Target, a HesB/YadR/YfhF-family protein from Caldalkalibacillus (possibly a single domain of it): MILHVQLEERAKNWLVSKGKMLTVQLLKARGCCGGGPMELTTRLGEPDDPQRFKEIQVDDLRIFVPYHIEQFLKEDELQLKLWGLGPFKSIVVANRVDLF

Starting binder, a 118-residue nanobody numbered sequentially along its chain: QVQLVESGGGLVQAGGSLRLSCAASRSTITLLSMGWYRQAPGKQRELVADILIRGFTLYADSVKGRFTIARDNAKNTAYLQMNSLKPEDTAVYYCNALDLESPSTSLWGQGTQVTVSS

Modelled complex:
Amino acid sequence: MILHVQLEERAKNWLVSKGKMLTVQLLKARGCCGGGPMELTTRLGEPDDPQRFKEIQVDDLRIFVPYHIEQFLKEDELQLKLWGLGPFKSIVVANRVDLF
Amino acid sequence: QVQLVESGGGLVQAGGSLRLSCAASRSTITLLSMGWYRQAPGKQRELVADILIRGFTLYADSVKGRFTIARDNAKNTAYLQMNSLKPEDTAVYYCNALDLESPSTSLWGQGTQVTVSS
Repeated sequence: MILHVQLEERAKNWLVSKGKMLTVQLLKARGCCGGGPMELTTRLGEPDDPQRFKEIQVDDLRIFVPYHIEQFLKEDELQLKLWGLGPFKSIVVANRVDLF
Repeated sequence: QVQLVESGGGLVQAGGSLRLSCAASRSTITLLSMGWYRQAPGKQRELVADILIRGFTLYADSVKGRFTIARDNAKNTAYLQMNSLKPEDTAVYYCNALDLESPSTSLWGQGTQVTVSS
């Protein structure tokens, strides 16, 4: 099964400037009382546990995604967009579904 | 801390079958996923099969139709039925699980040897 990645141009340009590697990962959102929705998030660089991830090449960028990622997306594609201002920019998964 | 307790494995002739089991040591944890990876000497560890808490499965192409993964959520236990084994399946098989509350960090078992002779 092939996952298609849509990476908007301004996100692509930003990621090039930040080292060309992005890890998409699952995190449990934290609240004051514990327990929050499961979210797909991103961070720059390679994953700490690369064996749990598959690598997708987009141009000269390396995108690491967890196995089963399709179960956390609204479509059969991964939509990545740049969000934020100034030094507080990050790449977000635009088409995630909330699970658990 | 939670440990994964693995069982099964061993030596079997080509065409034979084995069943692997993996159980979490504490029953109060909720595991998002459970599965197996394998590593043959000189090779990278590769995914074999994985099952999400809701029952969605993922198999490596090389084992589709021969291996079946299942889980018993009440016991936090997963089973890998390996049929029609080939010498190429020879490897150390490692159980892996993801804690629902900390899904960015894996739990790994110690591994069990599976050897398939010609």

The site spanned the target's helical residues Q51, R52, H68 and Q71, strand residues L26 to K28 and M38, and loop residues D49, Y67 and F100. All structures and outcomes were computed, not measured. In each round, swaps were made in the running best binder, and the contact partners named are target residues.

Round 1 tried L52I+R54S+L58I in CDR2, where L52 had rested on H68 and Q71, R54 on F100, and L58 on Y67 and H68. Predicted affinity fell steeply. No reliable pose emerged, and the loss could not be assigned to any one swap.

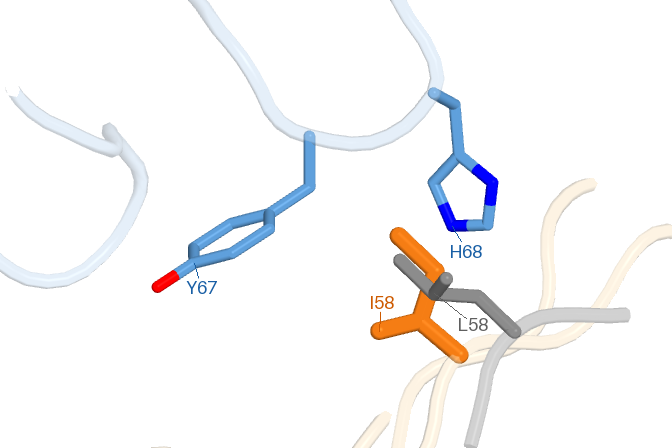
L58I beside target Y67 and H68, with the old side chain gray, the new one orange and target residues blue. Dashes in these pictures mark polar contacts in a single prediction; the discussion ignores those that don't recur across predictions.

Round 2 tried S102N at a CDR3 position with no stable partner. The swap probably left the binder holding the target about as tightly, by prediction, and was not kept. Asparagine found no partner either, which may explain the indifference.

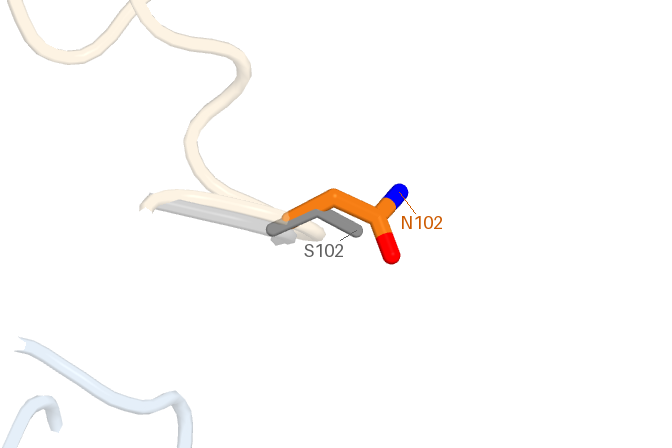
S102N, with no target residue near enough to draw.

Round 3 tried R54G+L58I, altering the contacts with F100 and with Y67 and H68. Modelling placed it below the running best, with an uncertain pose. Glycine may have cost side-chain packing and loosened CDR2, or isoleucine may have fitted poorly.

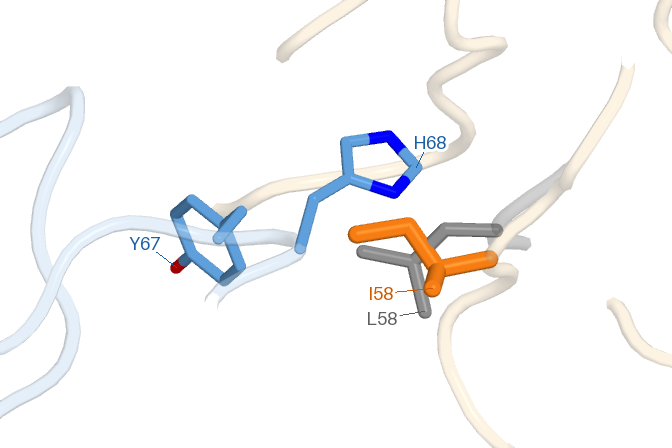
L58I beside target Y67 and H68.

Round 4 tried L32Q+S104G. L32 in CDR1 had lain against F100, while S104 in CDR3 grazed L26 and L27. This binder was a much weaker predicted hit, without a dependable pose. A polar amide may have suited the hydrophobic surface less well than leucine.

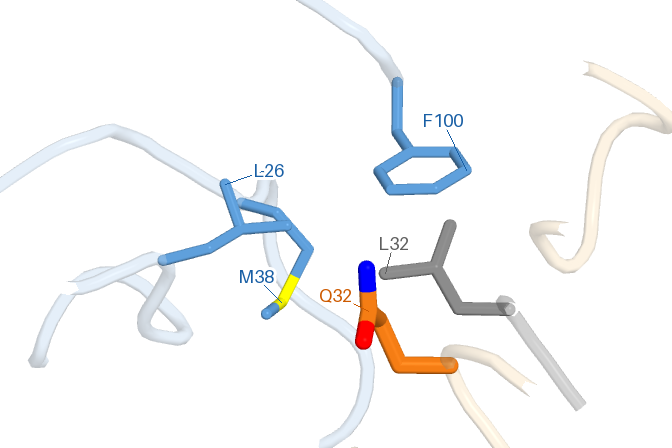
L32Q near target L26, M38 and F100.

Round 5 tried L98M+S104K in CDR3, where L98 had leaned on R52 and S104 skimmed L26 and L27. The pair seemed unfavorable to predicted binding, and the pose was unresolved. Added flexibility at 98 or a charge beside two leucines could have been responsible.

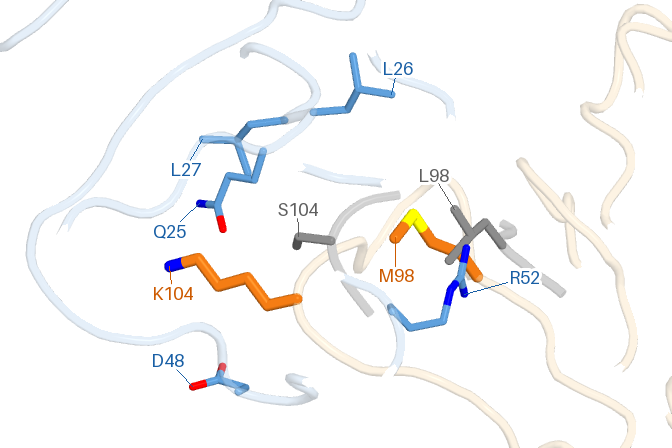
L98M+S104K near target L26, L27, D48 and R52.

Round 6 tried L32W+E101H+S106Y. L32 had touched F100, E101 formed a salt bridge with K28, and S106 hydrogen-bonded to D49 while touching R52. Computed affinity dropped sharply, and no clear pose remained. Two bulky rings may have crowded the interface just as the acidic partner of K28 was removed.

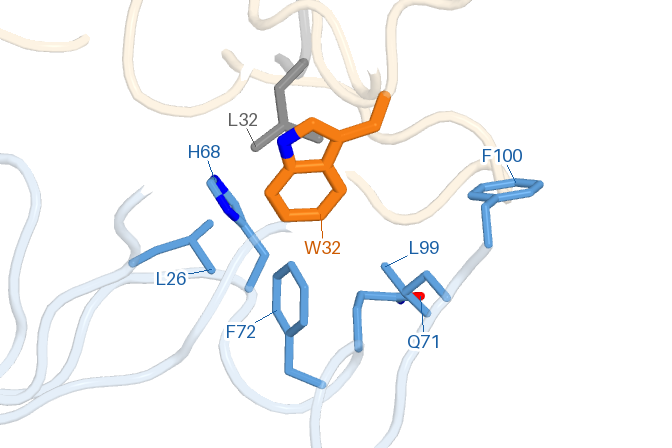
L32W near target L26, H68, F72 and F100.

Round 7 tried S33A+D50S. S33 in CDR1 had brushed R52, and D50 in CDR2 made a salt bridge with R52 and a hydrogen bond to H68. The pair was predicted to bind far less tightly, in no settled orientation. Serine, short and neutral, probably could not replace a carboxylate serving both partners.

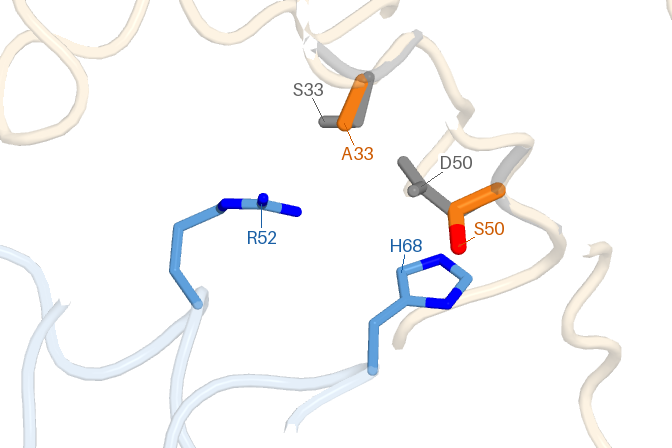
S33A+D50S laid onto the earlier pose, with target R52 and H68.

Round 8 tried N96T+P103E in CDR3. N96 had hydrogen-bonded to R52, and P103 sat against L26, L27 and M38. The variant ranked below the running best in prediction, with a doubtful pose. Threonine may have fallen short of R52, or glutamate may have suited the nonpolar patch poorly.

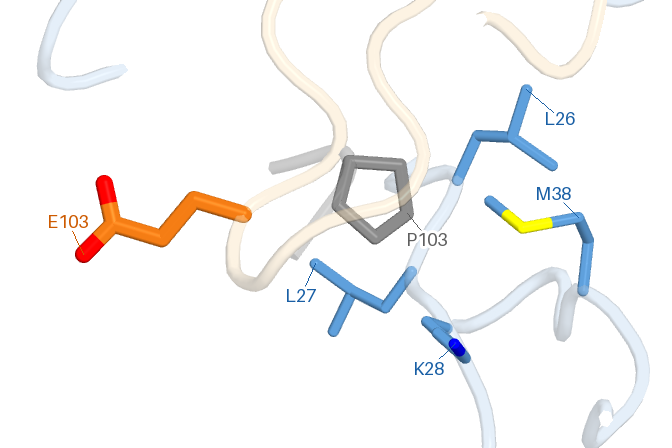
P103E near target L26, L27, K28 and M38.

Round 9 tried R54N+P103T+S104Q. R54 had contacted F100, P103 the L26, L27 and M38 patch, and S104 only its edge. This binder was a stronger predicted hit and became the running best. N54 still met F100, T103 touched M38 and hydrogen-bonded to the L26 backbone, and Q104 lay on L27. Binder N96 lost its packing on R52, and E101 its salt bridge. Unlike proline, threonine can donate hydrogen bonds, which may have helped engage the strand, although no swap was isolated.

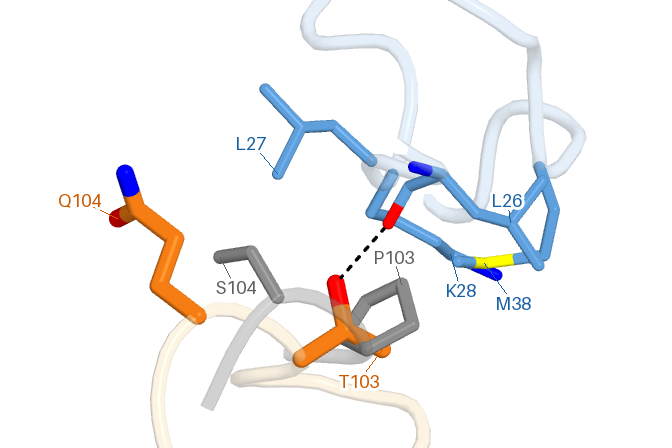
P103T+S104Q near target L26, L27, K28 and M38.

Round 10 tried I53F+T103S. I53 in CDR2 had touched F100 in the starting complex, and T103 engaged L26 and M38. The pair appeared unfavorable to modelled binding and gave no trustworthy pose. Serine kept the hydroxyl but lacked a methyl for packing, and phenylalanine may have been too large.

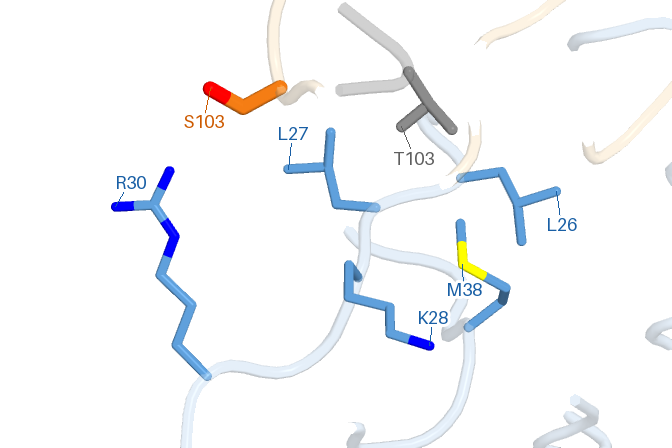
T103S laid onto the earlier pose, near target L26, L27 and M38.

Round 11 tried L58V alone, at the contact with Y67 and H68. Predicted affinity climbed, and the swap was kept. Valine retained both partners. In the binder's framework, Y37 gained packing on R52 and W108 on Q51, while R45 lost its hydrogen bond to Q51. The shorter side chain may have let the binder seat more closely.

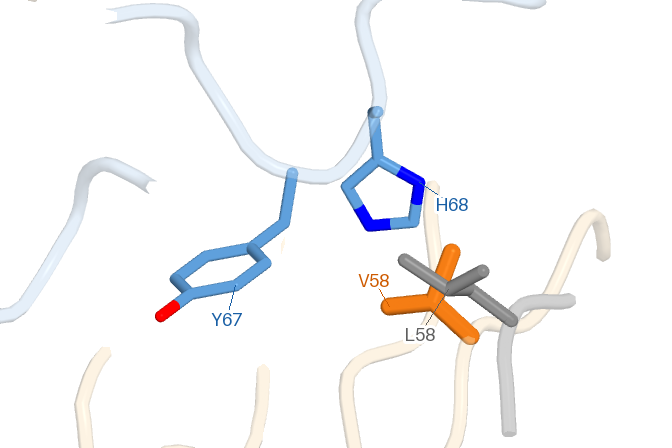
L58V beside target Y67 and H68.

Round 12 tried D50L+I51N+Q104Y. D50 had hydrogen-bonded to H68, its neighbor I51 only grazed that residue, and Q104 rested on L27. Much looser binding was predicted, with no reliable pose. Leucine could not supply the hydrogen bond, and asparagine at 51 may have disturbed the nanobody's own packing.

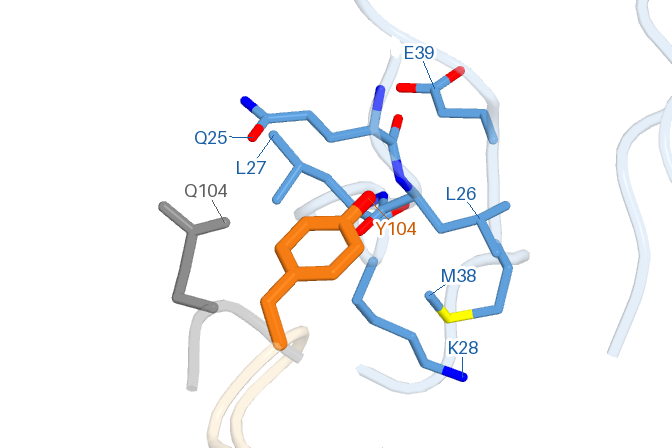
Q104Y laid onto the earlier pose, near target Q25, L26, L27 and K28.

Round 13 tried N54G+F56S+V58I in CDR2. These residues had met F100, Q71, and the Y67 and H68 pair, respectively. Modelling put the variant far below the running best and left its pose uncertain. Glycine at 54 and isoleucine at 58 had also appeared together in round 3, making either a suspect.

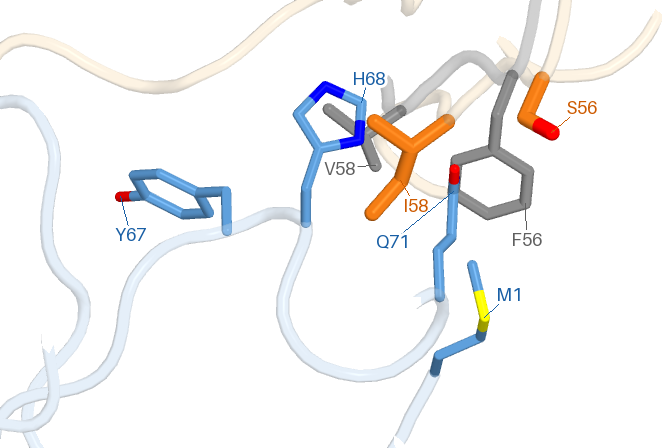
F56S+V58I near target Y67, H68 and Q71.

Round 14 tried T57A+L100Q+S106R. T57 in CDR2 had skimmed H68, while in CDR3 L100 lay on M38 and S106 on R52. This was a far weaker predicted hit, lacking a defined pose. Arginine at 106 may have repelled the target's R52, and glutamine at 100 gave up hydrophobic character.

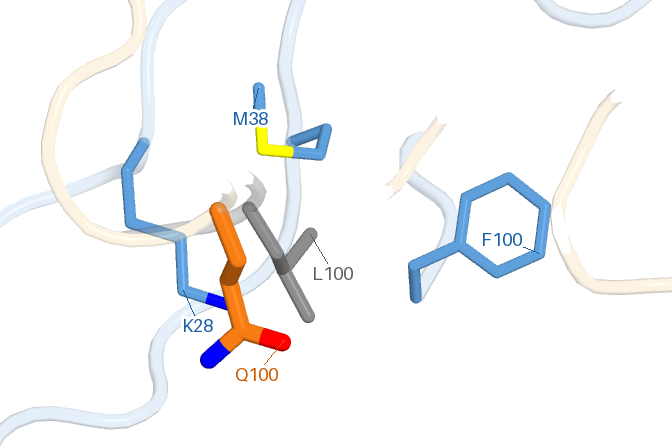
L100Q laid onto the earlier pose, near target K28, M38 and F100.

Round 15 tried D50S+L52Y, both at residues that had contacted H68, with L52 also touching Q71. The pair seemed strongly unfavorable to computed binding, and no pose was dependable. Every variant lacking D50 had now fared badly, suggesting a need for its carboxylate, though it was never changed alone.

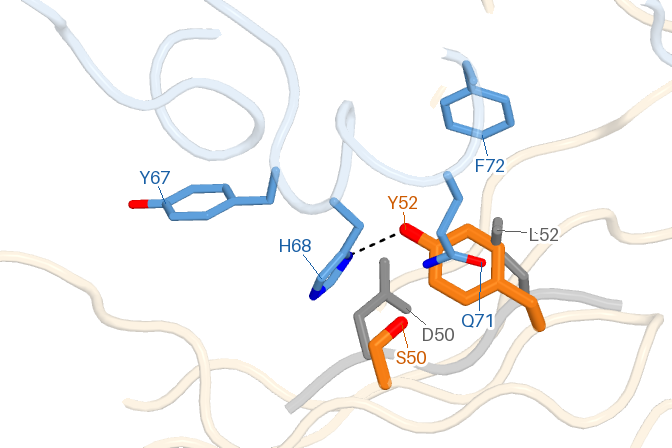
D50S+L52Y near target Y67, H68, Q71 and F72.

Round 16 tried N96K+L100V+T103A. N96 had lightly touched R52, L100 rested on M38, and T103 engaged M38 and the L26 backbone. Predicted affinity plunged, and the pose was unclear. Lysine would have put a like charge beside R52, while alanine offered little surface for packing.

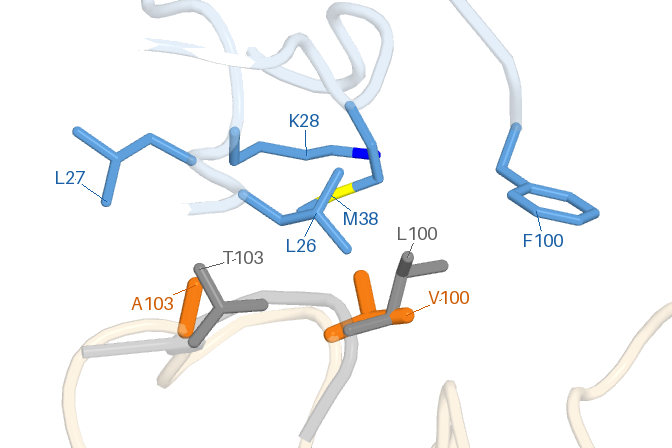
L100V+T103A laid onto the earlier pose, near target L26, K28 and M38.

Round 17 tried L31F+F56S. L31 in CDR1 had no lasting partner, and F56 lay against Q71. The pair was predicted to bind more tightly and was carried forward. F31 still made no steady contact, whereas S56 stayed against Q71 and added a hydrogen bond. A hydroxyl plausibly suited that amide better than a ring, implying that F56S was not the main problem in round 13. An indirect contribution from F31 remained possible.

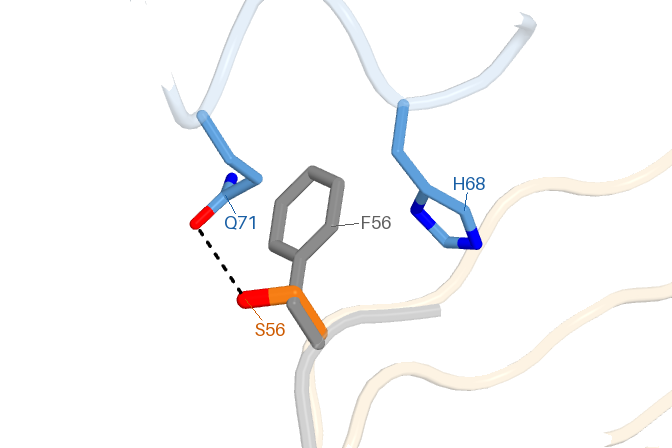
F56S near target H68 and Q71.

Round 18 tried S56Q+L100V+T103R. S56 had hydrogen-bonded to Q71, L100 touched M38, and T103 engaged L26 and M38. The prediction placed it above the running best, which it replaced. Q56 touched Q71 without the hydrogen bond, V100 met K28, and R103 lay on L27 while its backbone hydrogen-bonded to Q25. Binder L32 and L52 gained contact with L26, and R45 with Q51, while L32 and I53 left F100 and L52 left Q71. The gain may have come from this shift toward the strand. L100V had also been part of round 16, so it was evidently tolerable with suitable companions.

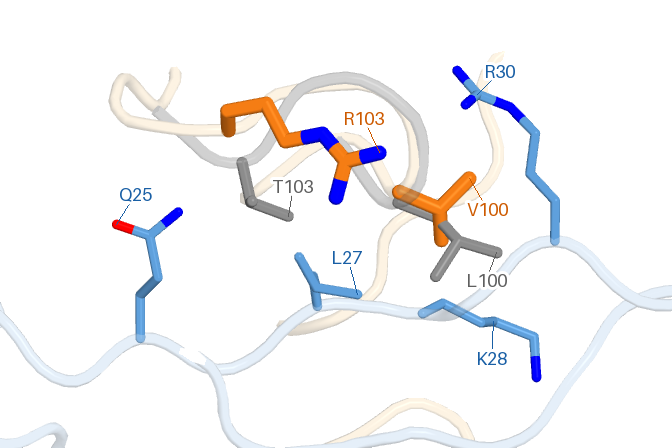
L100V+T103R near target Q25, L27, K28 and R30, with the old binder laid onto the new pose.

Round 19 tried R103P alone, at the residue that had engaged Q25 and L27. This binder was a much weaker predicted hit, with no reliable pose. Proline lacks a backbone NH and restricts the loop, so it probably disrupted the pairing with Q25. The starting design had accommodated proline here, but with different contacts.

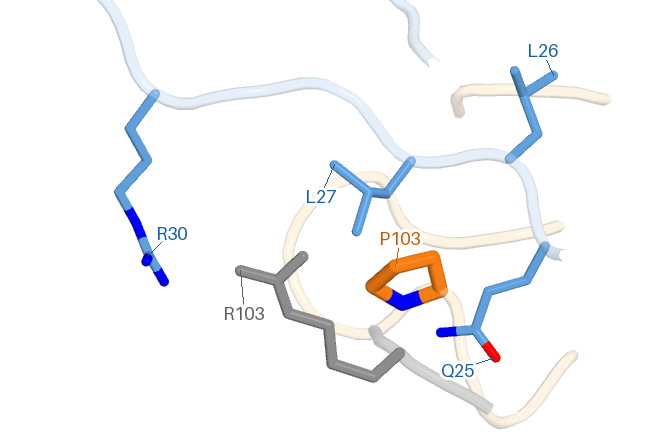
R103P laid onto the earlier pose, near target Q25, L26, L27 and R30.

The best design overall came from round 18. It carried L31F+R54N+F56Q+L58V+L100V+P103R+S104Q, had a well-defined modelled interface, and was predicted to bind far better than the start.

Final binder: QVQLVESGGGLVQAGGSLRLSCAASRSTITFLSMGWYRQAPGKQRELVADILINGQTVYADSVKGRFTIARDNAKNTAYLQMNSLKPEDTAVYYCNALDVESRQTSLWGQGTQVTVSS

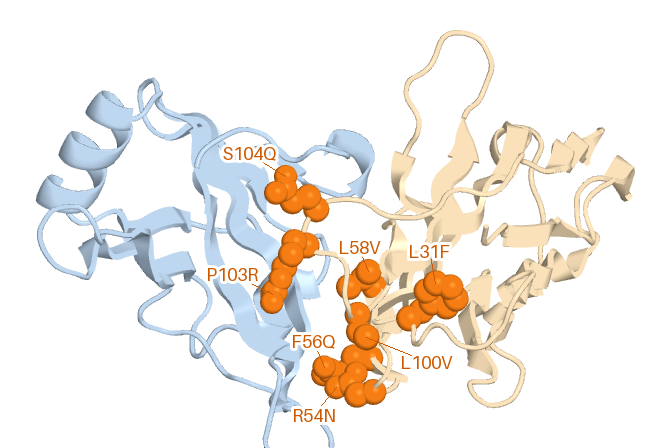
The final complex, with the target pale blue, the binder pale orange and the changed side chains as orange spheres.

The predictions favored a binder covering three parts of this target. Around target R52, binder S33 and N96 supplied hydrogen bonds, Y37 and L98 supplied packing, and S106 and W108 also hydrogen-bonded to target D49. At target Y67, H68 and Q71, the preferred residues were aspartate at binder position 50, compact valine at 58 and a polar side chain at 56. Along the target's strands, binder L32, L52 and I53 covered the hydrophobic surface around L26 and M38, V100 met K28, and R103 had a backbone free to bond with Q25. At the margins, binder N54 hydrogen-bonded to the target's F100 backbone, E101 paired with R30, and Q104 touched R43 and D48.

The clearest thing to avoid in this final arrangement was proline at binder position 103. On the weaker evidence of combined swaps, the predictions also disfavored losing D50, placing positive charges at 96 or 106, replacing L32 with a polar or bulky residue, and using glycine at 54 or isoleucine at 58.